# Shaping a minibinder against a thioredoxin family protein

A proline lying between two cysteines, in the classic Cys-Gly-Pro-Cys motif, is the landmark of this site. The target is a thioredoxin family protein from an unclassified Sphingopyxis.

Target sequence: MDIHDADFEQQVLKAEGPVLVDVWAHGCGPCKMVGAGLERIHARDPGAFTLVYANQQDIPEAAARLSVRASPTLILFHDGEEIARRSGALIESQLVNWLDQSLPKS

Starting binder: MERFRRLFREKGAEREFERFVSDYRRGGDEQAAEIAAEFADAFMDDDDLFDDFEDLLRELESQ

Computed backbone of the complex, before any changes:
């Protein structure tokens, strides 16, 4: 799901369960790699979190408020609060490990 | 695998490709991620190659 600033409150802060926001930019190979890895992870367990994509240009207000300074930046929200964040290039195994460490236990 | 080896050879980069495969298989997560990012930047403008590269990474992780 791709969002803009107008969507952020409803789709991220007010969503039920954990929300993973992938803040990405055009012309960013690591963003493309991380996004592809997240799609594969999410497809294996769609109920573990909601996956949301936000182009940095589409969320200038949220990105500024969150102090997003690198692409990609992954931010995990739960109950309207940031609970984890990770930036930079990540291969699929690193994404899995980070999510396992960060997601609430069921 | 052989498709990428041939493609990199054509671009004069077969040595870098073979090094990446070797490093990725050895499981150095941070090093593998840095090298994968360099190749992701190199291939991002060619969607077919990028998709094939992502498939290669999945194949390497499953072994």

All structures and binding changes here come from computer prediction, not from laboratory measurement. Each step alters the working design, meaning the best binder so far. Residues belong to the binder unless marked as the target's.

## 1. p.Ala36Asp + p.Glu61Ser

Ala36 lies in helix 3 and Glu61 in helix 4. Their contacts are unknown, because the starting binder cannot be placed reliably. The pair weakens the predicted association and is dropped. Placement stays uncertain, so contacts offer no explanation.

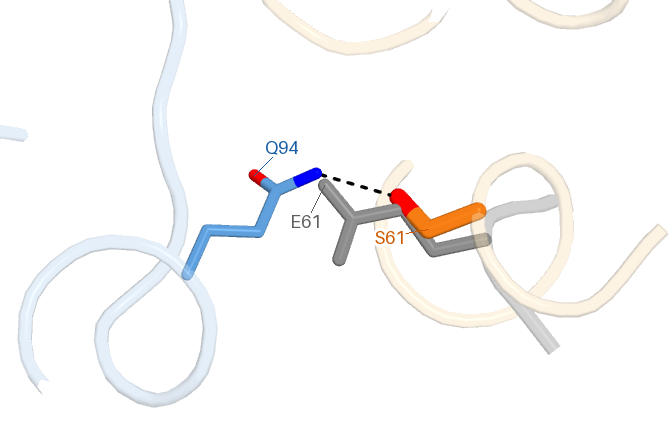
p.Glu61Ser near target Gln94, with the old binder overlaid on the new pose (old side chain gray, new orange, target blue). Only one of the repeated predictions is pictured each time, with dashes for its possible hydrogen bonds; the discussion ignores those that don't recur across predictions.

## 2. p.Ala40Thr

This swap gives Ala40 in helix 3, as yet without known partners, a branched side chain. Modelled engagement falls below that of the working design. No dependable pose emerges to show why, and alanine stays.

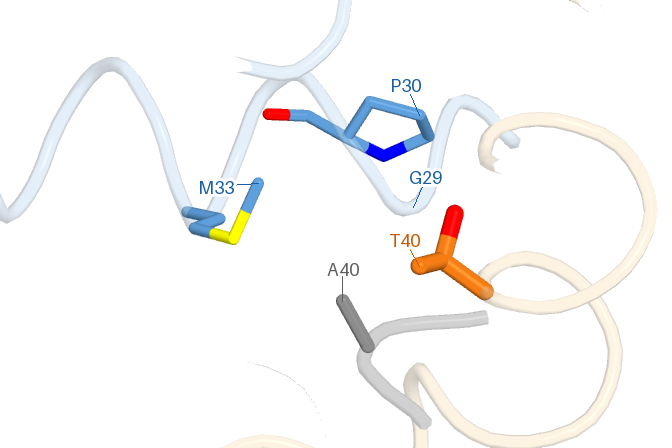
p.Ala40Thr beside target Gly29, Pro30 and Met33.

## 3. p.Met44Lys + p.Arg58Tyr

Neither Met44 in helix 3 nor Arg58 in helix 4 has assignable contacts. The pair is predicted to make a better binder, and both swaps carry forward.

A defined pose now appears. Lys44 lies against target Gly27 and Gly29 and hydrogen-bonds to the backbone of the former, with a further backbone hydrogen bond to target Lys32. Tyr58 rests on target Arg40. Glycine leaves backbone accessible, and aromatic rings suit arginine's flat end, so either swap could contribute.

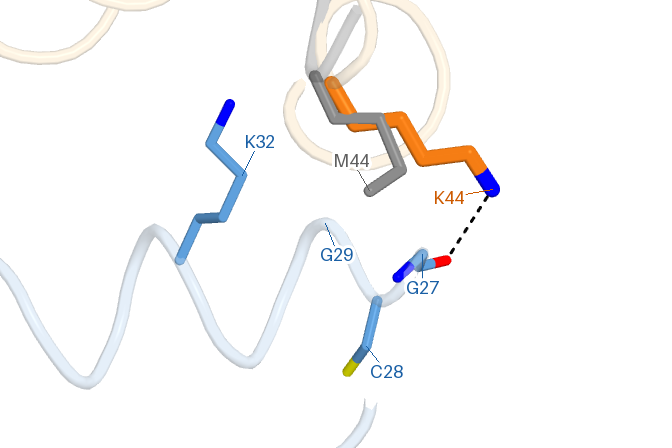
p.Met44Lys with target Gly27, Cys28, Gly29 and Lys32.

## 4. p.Ala36Arg + p.Phe50Tyr

Ala36 touches target Met33, while Phe50 in helix 4 covers target Lys32 and Met33. Together the swaps greatly weaken the computed association and are discarded. The pose becomes uncertain, perhaps because a bulky charge or an added hydroxyl suits this nonpolar contact poorly.

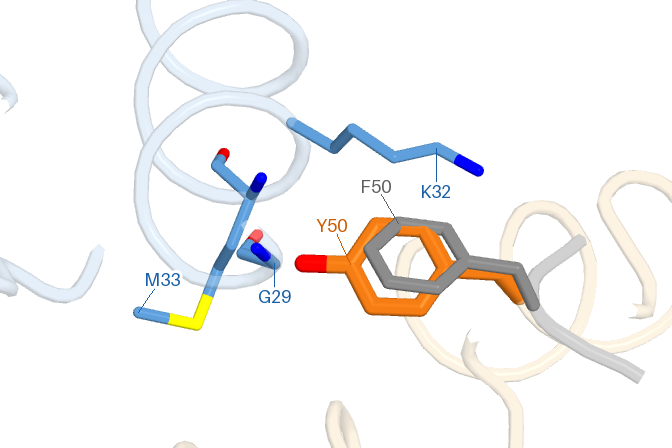
p.Phe50Tyr overlaid on the earlier pose, with target Gly29, Lys32 and Met33.

## 5. p.Asp23Leu + p.Glu54Met

Asp23 in helix 2 has no regular target partner. Glu54 in helix 4 touches target Ala36 and forms a salt bridge with target Arg40. Predicted engagement improves, and both swaps join the working design.

Met54 gives up the bridge but meets target Met33 and Ala36, while Ala37 gains contact with target Pro30. Leu23 remains unengaged. Added nonpolar packing is a plausible cause, though neither swap is tested alone.

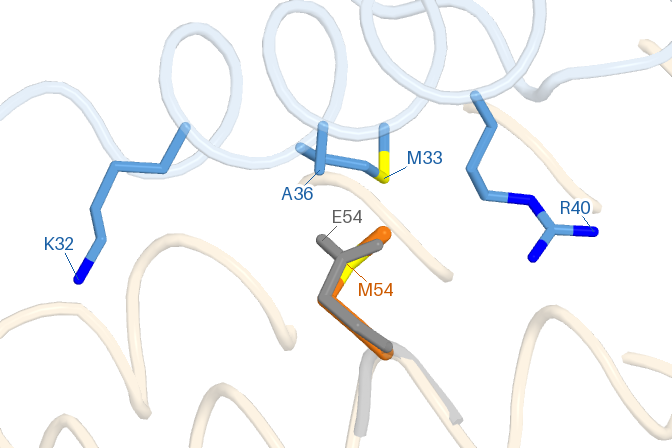
p.Glu54Met among target Lys32, Met33, Ala36 and Arg40.

## 6. p.Ala32Phe

Ala32 in helix 3 only grazes target Ile91. Phenylalanine here is predicted to leave a much poorer binder and is not kept. The variant has no reliable placement, suggesting too little room for a ring.

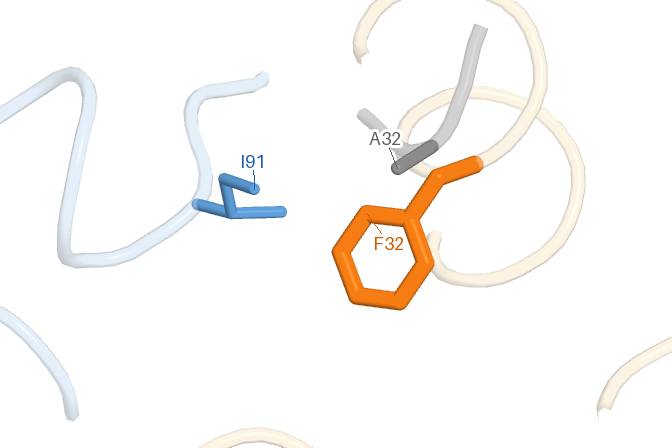
p.Ala32Phe overlaid on the earlier pose, near target Ile91.

## 7. p.Ala36Trp + p.Phe50Leu

Ala36 and Phe50 both meet target Met33, and Phe50 also reaches target Lys32. These swaps sharply weaken the modelled association and are dropped. No clear pose survives. Both replacements are hydrophobic, so shape probably matters: tryptophan may crowd the contact, or leucine may underfill it.

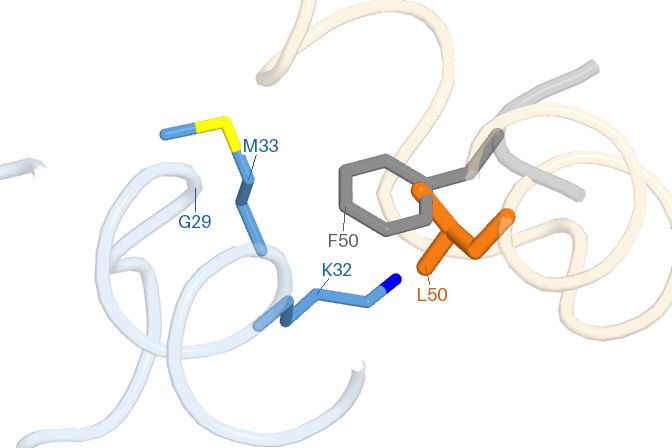
p.Phe50Leu overlaid on the earlier pose, with target Gly29, Lys32 and Met33.

## 8. p.Glu59Tyr

Glu59 in helix 4 makes no lasting contact with the target. With tyrosine, predicted engagement rises greatly, and the swap carries forward.

Tyr59 has no steady partner either, but Leu57 now reaches target Ile91 and Tyr58 reaches target Glu92. The effect seems indirect, perhaps through a change in how helix 4 sits.

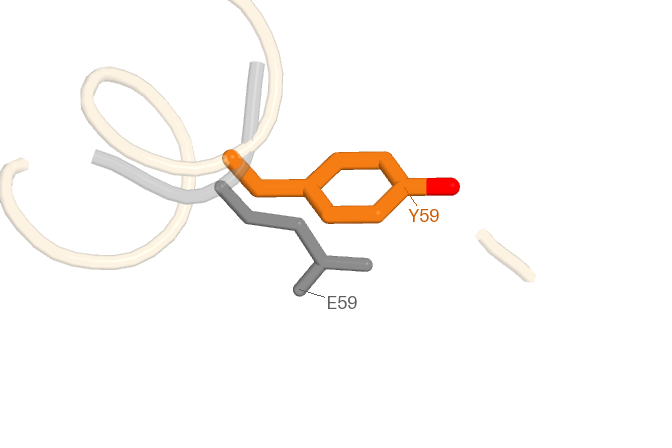
p.Glu59Tyr, with no target residue near enough to draw.

## 9. p.Leu57Arg + p.Tyr58Asp

Leu57 spans target Met33 and Ile91, and Tyr58 leans on target Arg40 and Glu92. The pair is expected to give a far poorer binder and is rejected. Placement becomes unreliable, plausibly because charged groups cannot replace the aliphatic and aromatic packing surfaces.

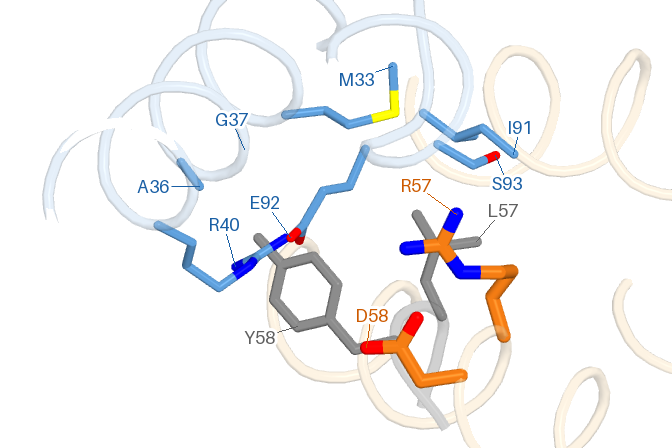
p.Leu57Arg + p.Tyr58Asp with target Met33, Arg40, Ile91 and Glu92.

## 10. p.Ala37Trp

Ala37 in helix 3 sits against target Pro30, the motif's proline. The swap strongly weakens the predicted association, so alanine stays.

Trp37 touches target Pro30 and Ala89, but Asp41 loses its hydrogen bond to the backbone of target Gly29. The large ring may gain its contact by displacing the helix.

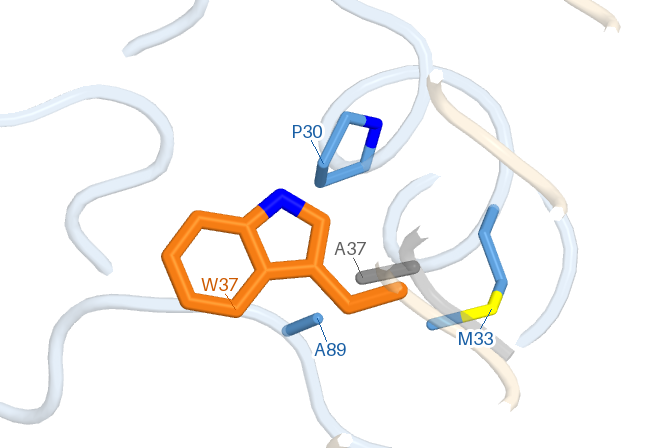
p.Ala37Trp beside target Pro30, Met33 and Ala89.

## 11. p.Glu61Arg

Glu61 lies against target Ile91 and Glu92, hydrogen-bonding to the backbone of target Glu92 and Ser93 and to that serine's side chain. Computed engagement drops steeply with arginine, which is discarded.

Arg61 merely brushes target Ile91 and Ser93, and Leu57 loses its packing. New contacts from Tyr24 and Asp29 to target Ile91, and an Asp29 hydrogen bond to target Ser93, apparently cannot compensate. A carboxylate probably suits the exposed backbone NH groups where this target helix begins.

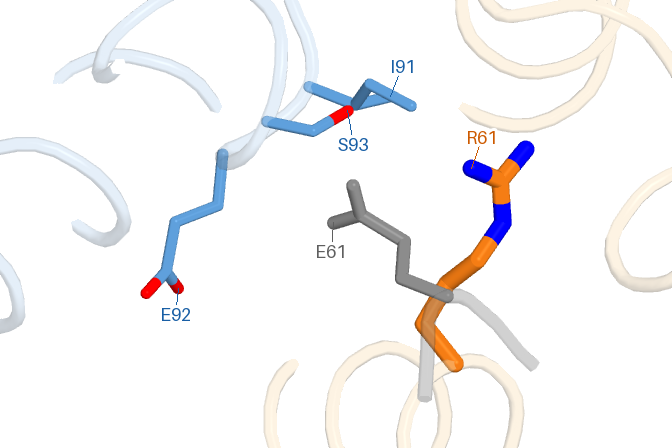
p.Glu61Arg with target Ile91, Glu92 and Ser93.

## 12. p.Tyr24Arg + p.Ala37Ser

Tyr24 in helix 2 skims target Ile91, and Ala37 rests on target Pro30. The predicted result is a much poorer binder, and neither swap stays.

Arg24 still skims target Ile91, while Ser37 only grazes target Pro30, Met33 and Ala89. Phe53 gains target Met33, and Tyr58 hydrogen-bonds to the backbone of target Ala36 and Gly37, but Glu61 loses its hold on target Glu92. That loss and looser proline packing may outweigh the gains.

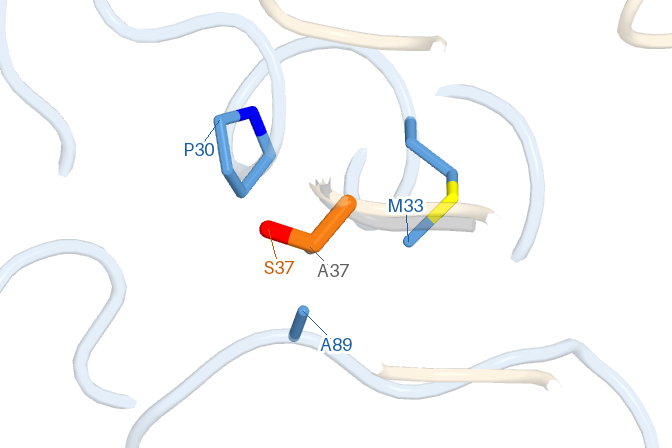
p.Ala37Ser beside target Pro30, Met33 and Ala89.

## 13. p.Ala33Arg + p.Ala37Ser

Ala33 in helix 3 lightly touches target Met33, Ala89, Leu90, Ile91 and Gln94, and Ala37 meets target Pro30. The pair greatly weakens the modelled association and is dropped. No trustworthy pose remains. Arginine may not fit such enclosed surroundings, though serine could share the blame.

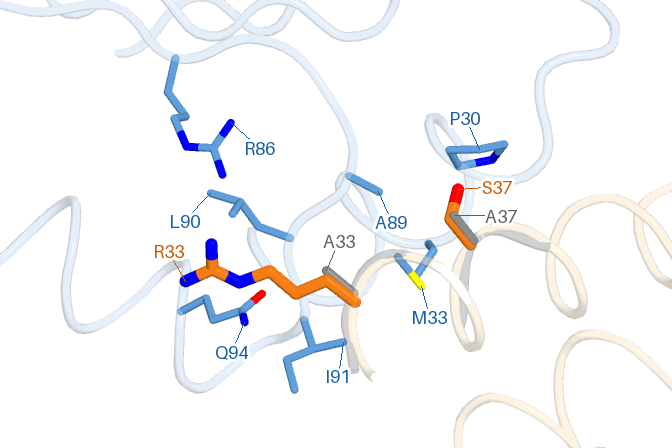
p.Ala33Arg + p.Ala37Ser overlaid on the earlier pose, with target Pro30, Met33, Ala89 and Ile91.

## 14. p.Ala40Gln

Ala40 nestles against target Gly29 and Met33. Predicted engagement is far lower with glutamine, so alanine remains. The binder loses its defined placement. Taken with threonine in step 2, this suggests space for little more than a methyl group.

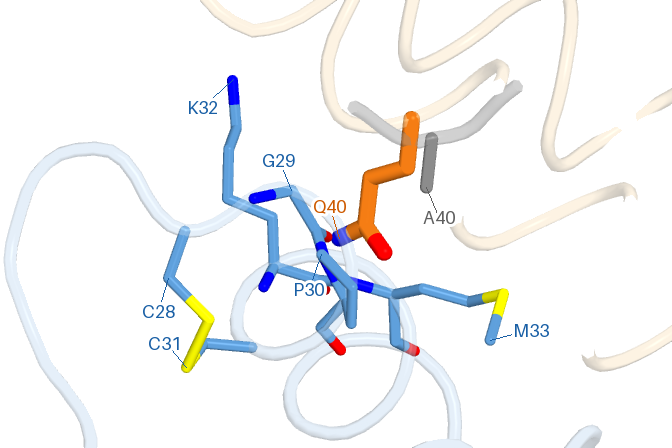
p.Ala40Gln overlaid on the earlier pose, with target Cys28 through Met33.

## 15. p.Asp47Glu + p.Tyr58Phe

Asp47 in helix 4 forms a salt bridge with target Lys32, and Tyr58 contacts target Arg40 and Glu92. These conservative swaps are predicted to leave a far poorer binder and are rejected.

The binder adopts another pose, with Glu47 unpartnered and Phe58 against target Cys28 and Pro30. The acid's length or the tyrosine hydroxyl may matter, but the rearrangement obscures the cause.

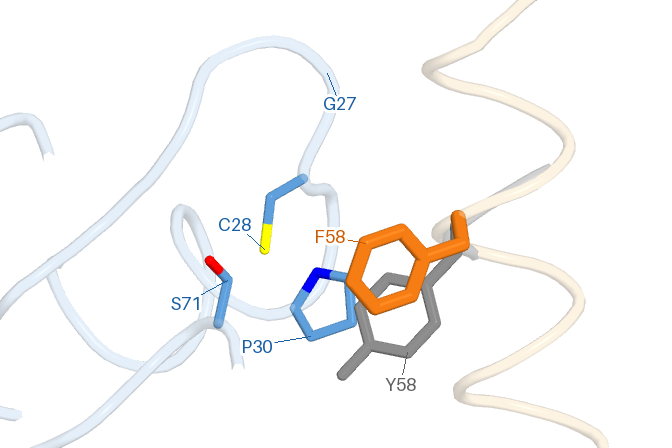
p.Tyr58Phe near target Gly27, Cys28, Pro30 and Ser71, with the old binder overlaid on the new pose.

## 16. p.Ala37Val + p.Glu61Ala

Ala37 meets target Pro30, while Glu61 engages target Ile91 through Ser93. The swaps sharply weaken the computed association and are not kept.

Val37 touches target Pro30 and Ala89, and Asp29 gains target Ile91 and Ser93, but Ala61 holds no stable contact. Losing the glutamate's hydrogen bonds is a likely cost, and valine's bulk may add to it.

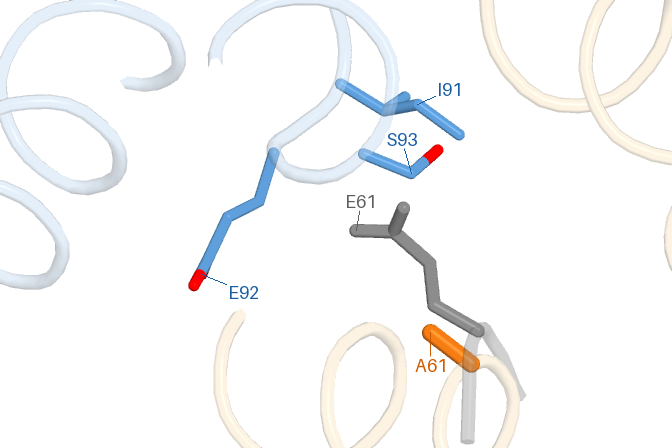
p.Glu61Ala with target Ile91, Glu92 and Ser93.

## 17. p.Asp41Pro

Asp41 in helix 3 hydrogen-bonds to the backbone of target Gly29 and touches target Pro30. Modelled engagement falls greatly, and the swap is discarded. The pose becomes uncertain, probably because proline cannot supply that bond and may distort the helix.

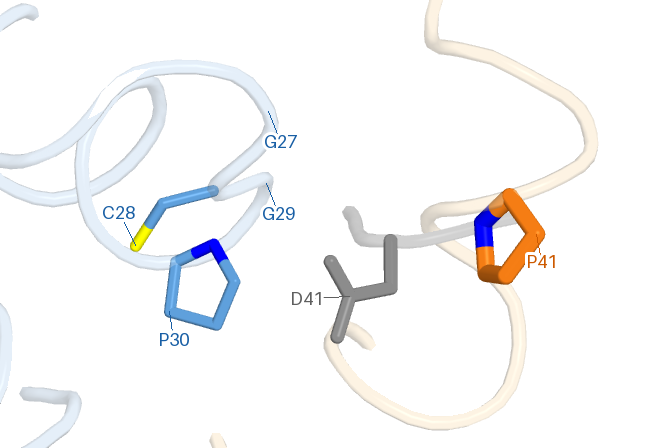
p.Asp41Pro overlaid on the earlier pose, with target Gly27 through Pro30.

## The resulting design

The best design comes from step 8 and carries p.Asp23Leu + p.Met44Lys + p.Glu54Met + p.Arg58Tyr + p.Glu59Tyr. It is predicted to bind far better than the start, with a confidently modelled interface.

Final binder: MERFRRLFREKGAEREFERFVSLYRRGGDEQAAEIAAEFADAFKDDDDLFDDFMDLLYYLESQ

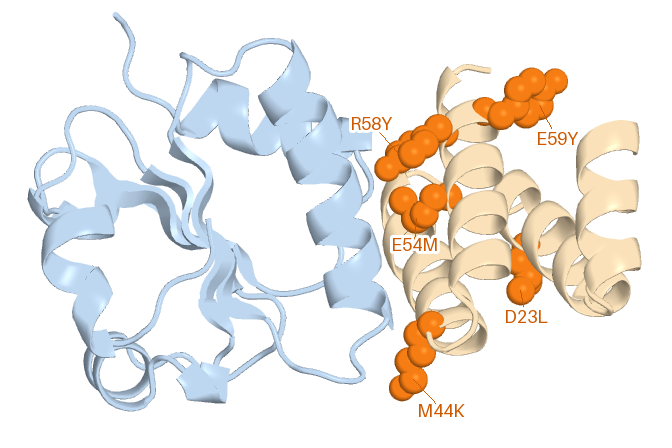
The final complex, with the target pale blue, the binder pale orange and side chains that differ from the start as orange spheres.

## What this target wants

The predictions favor small side chains where helix 3 approaches the target: Ala36, Ala37 and Ala40 against target Gly29, Pro30 and Met33, with Ala32 and Ala33 nearby. On helix 4 they favor larger nonpolar groups, with Phe50, Met54 and Leu57 around target Met33 and the Tyr58 ring against target Arg40 and Glu92. Tyr59 appears to help indirectly.

Polar contacts flank this core. Asp41 and Lys44 bond to backbone near the target's cysteines, Asp47 pairs with target Lys32, and the acidic Glu61 caps the target helix at Glu92 and Ser93.

The predictions argue against enlarging the helix 3 alanines, charging the nonpolar core, placing proline at binder position 41 or removing the acid at 61. Several of these preferences rest on paired swaps, so the share of each residue remains uncertain.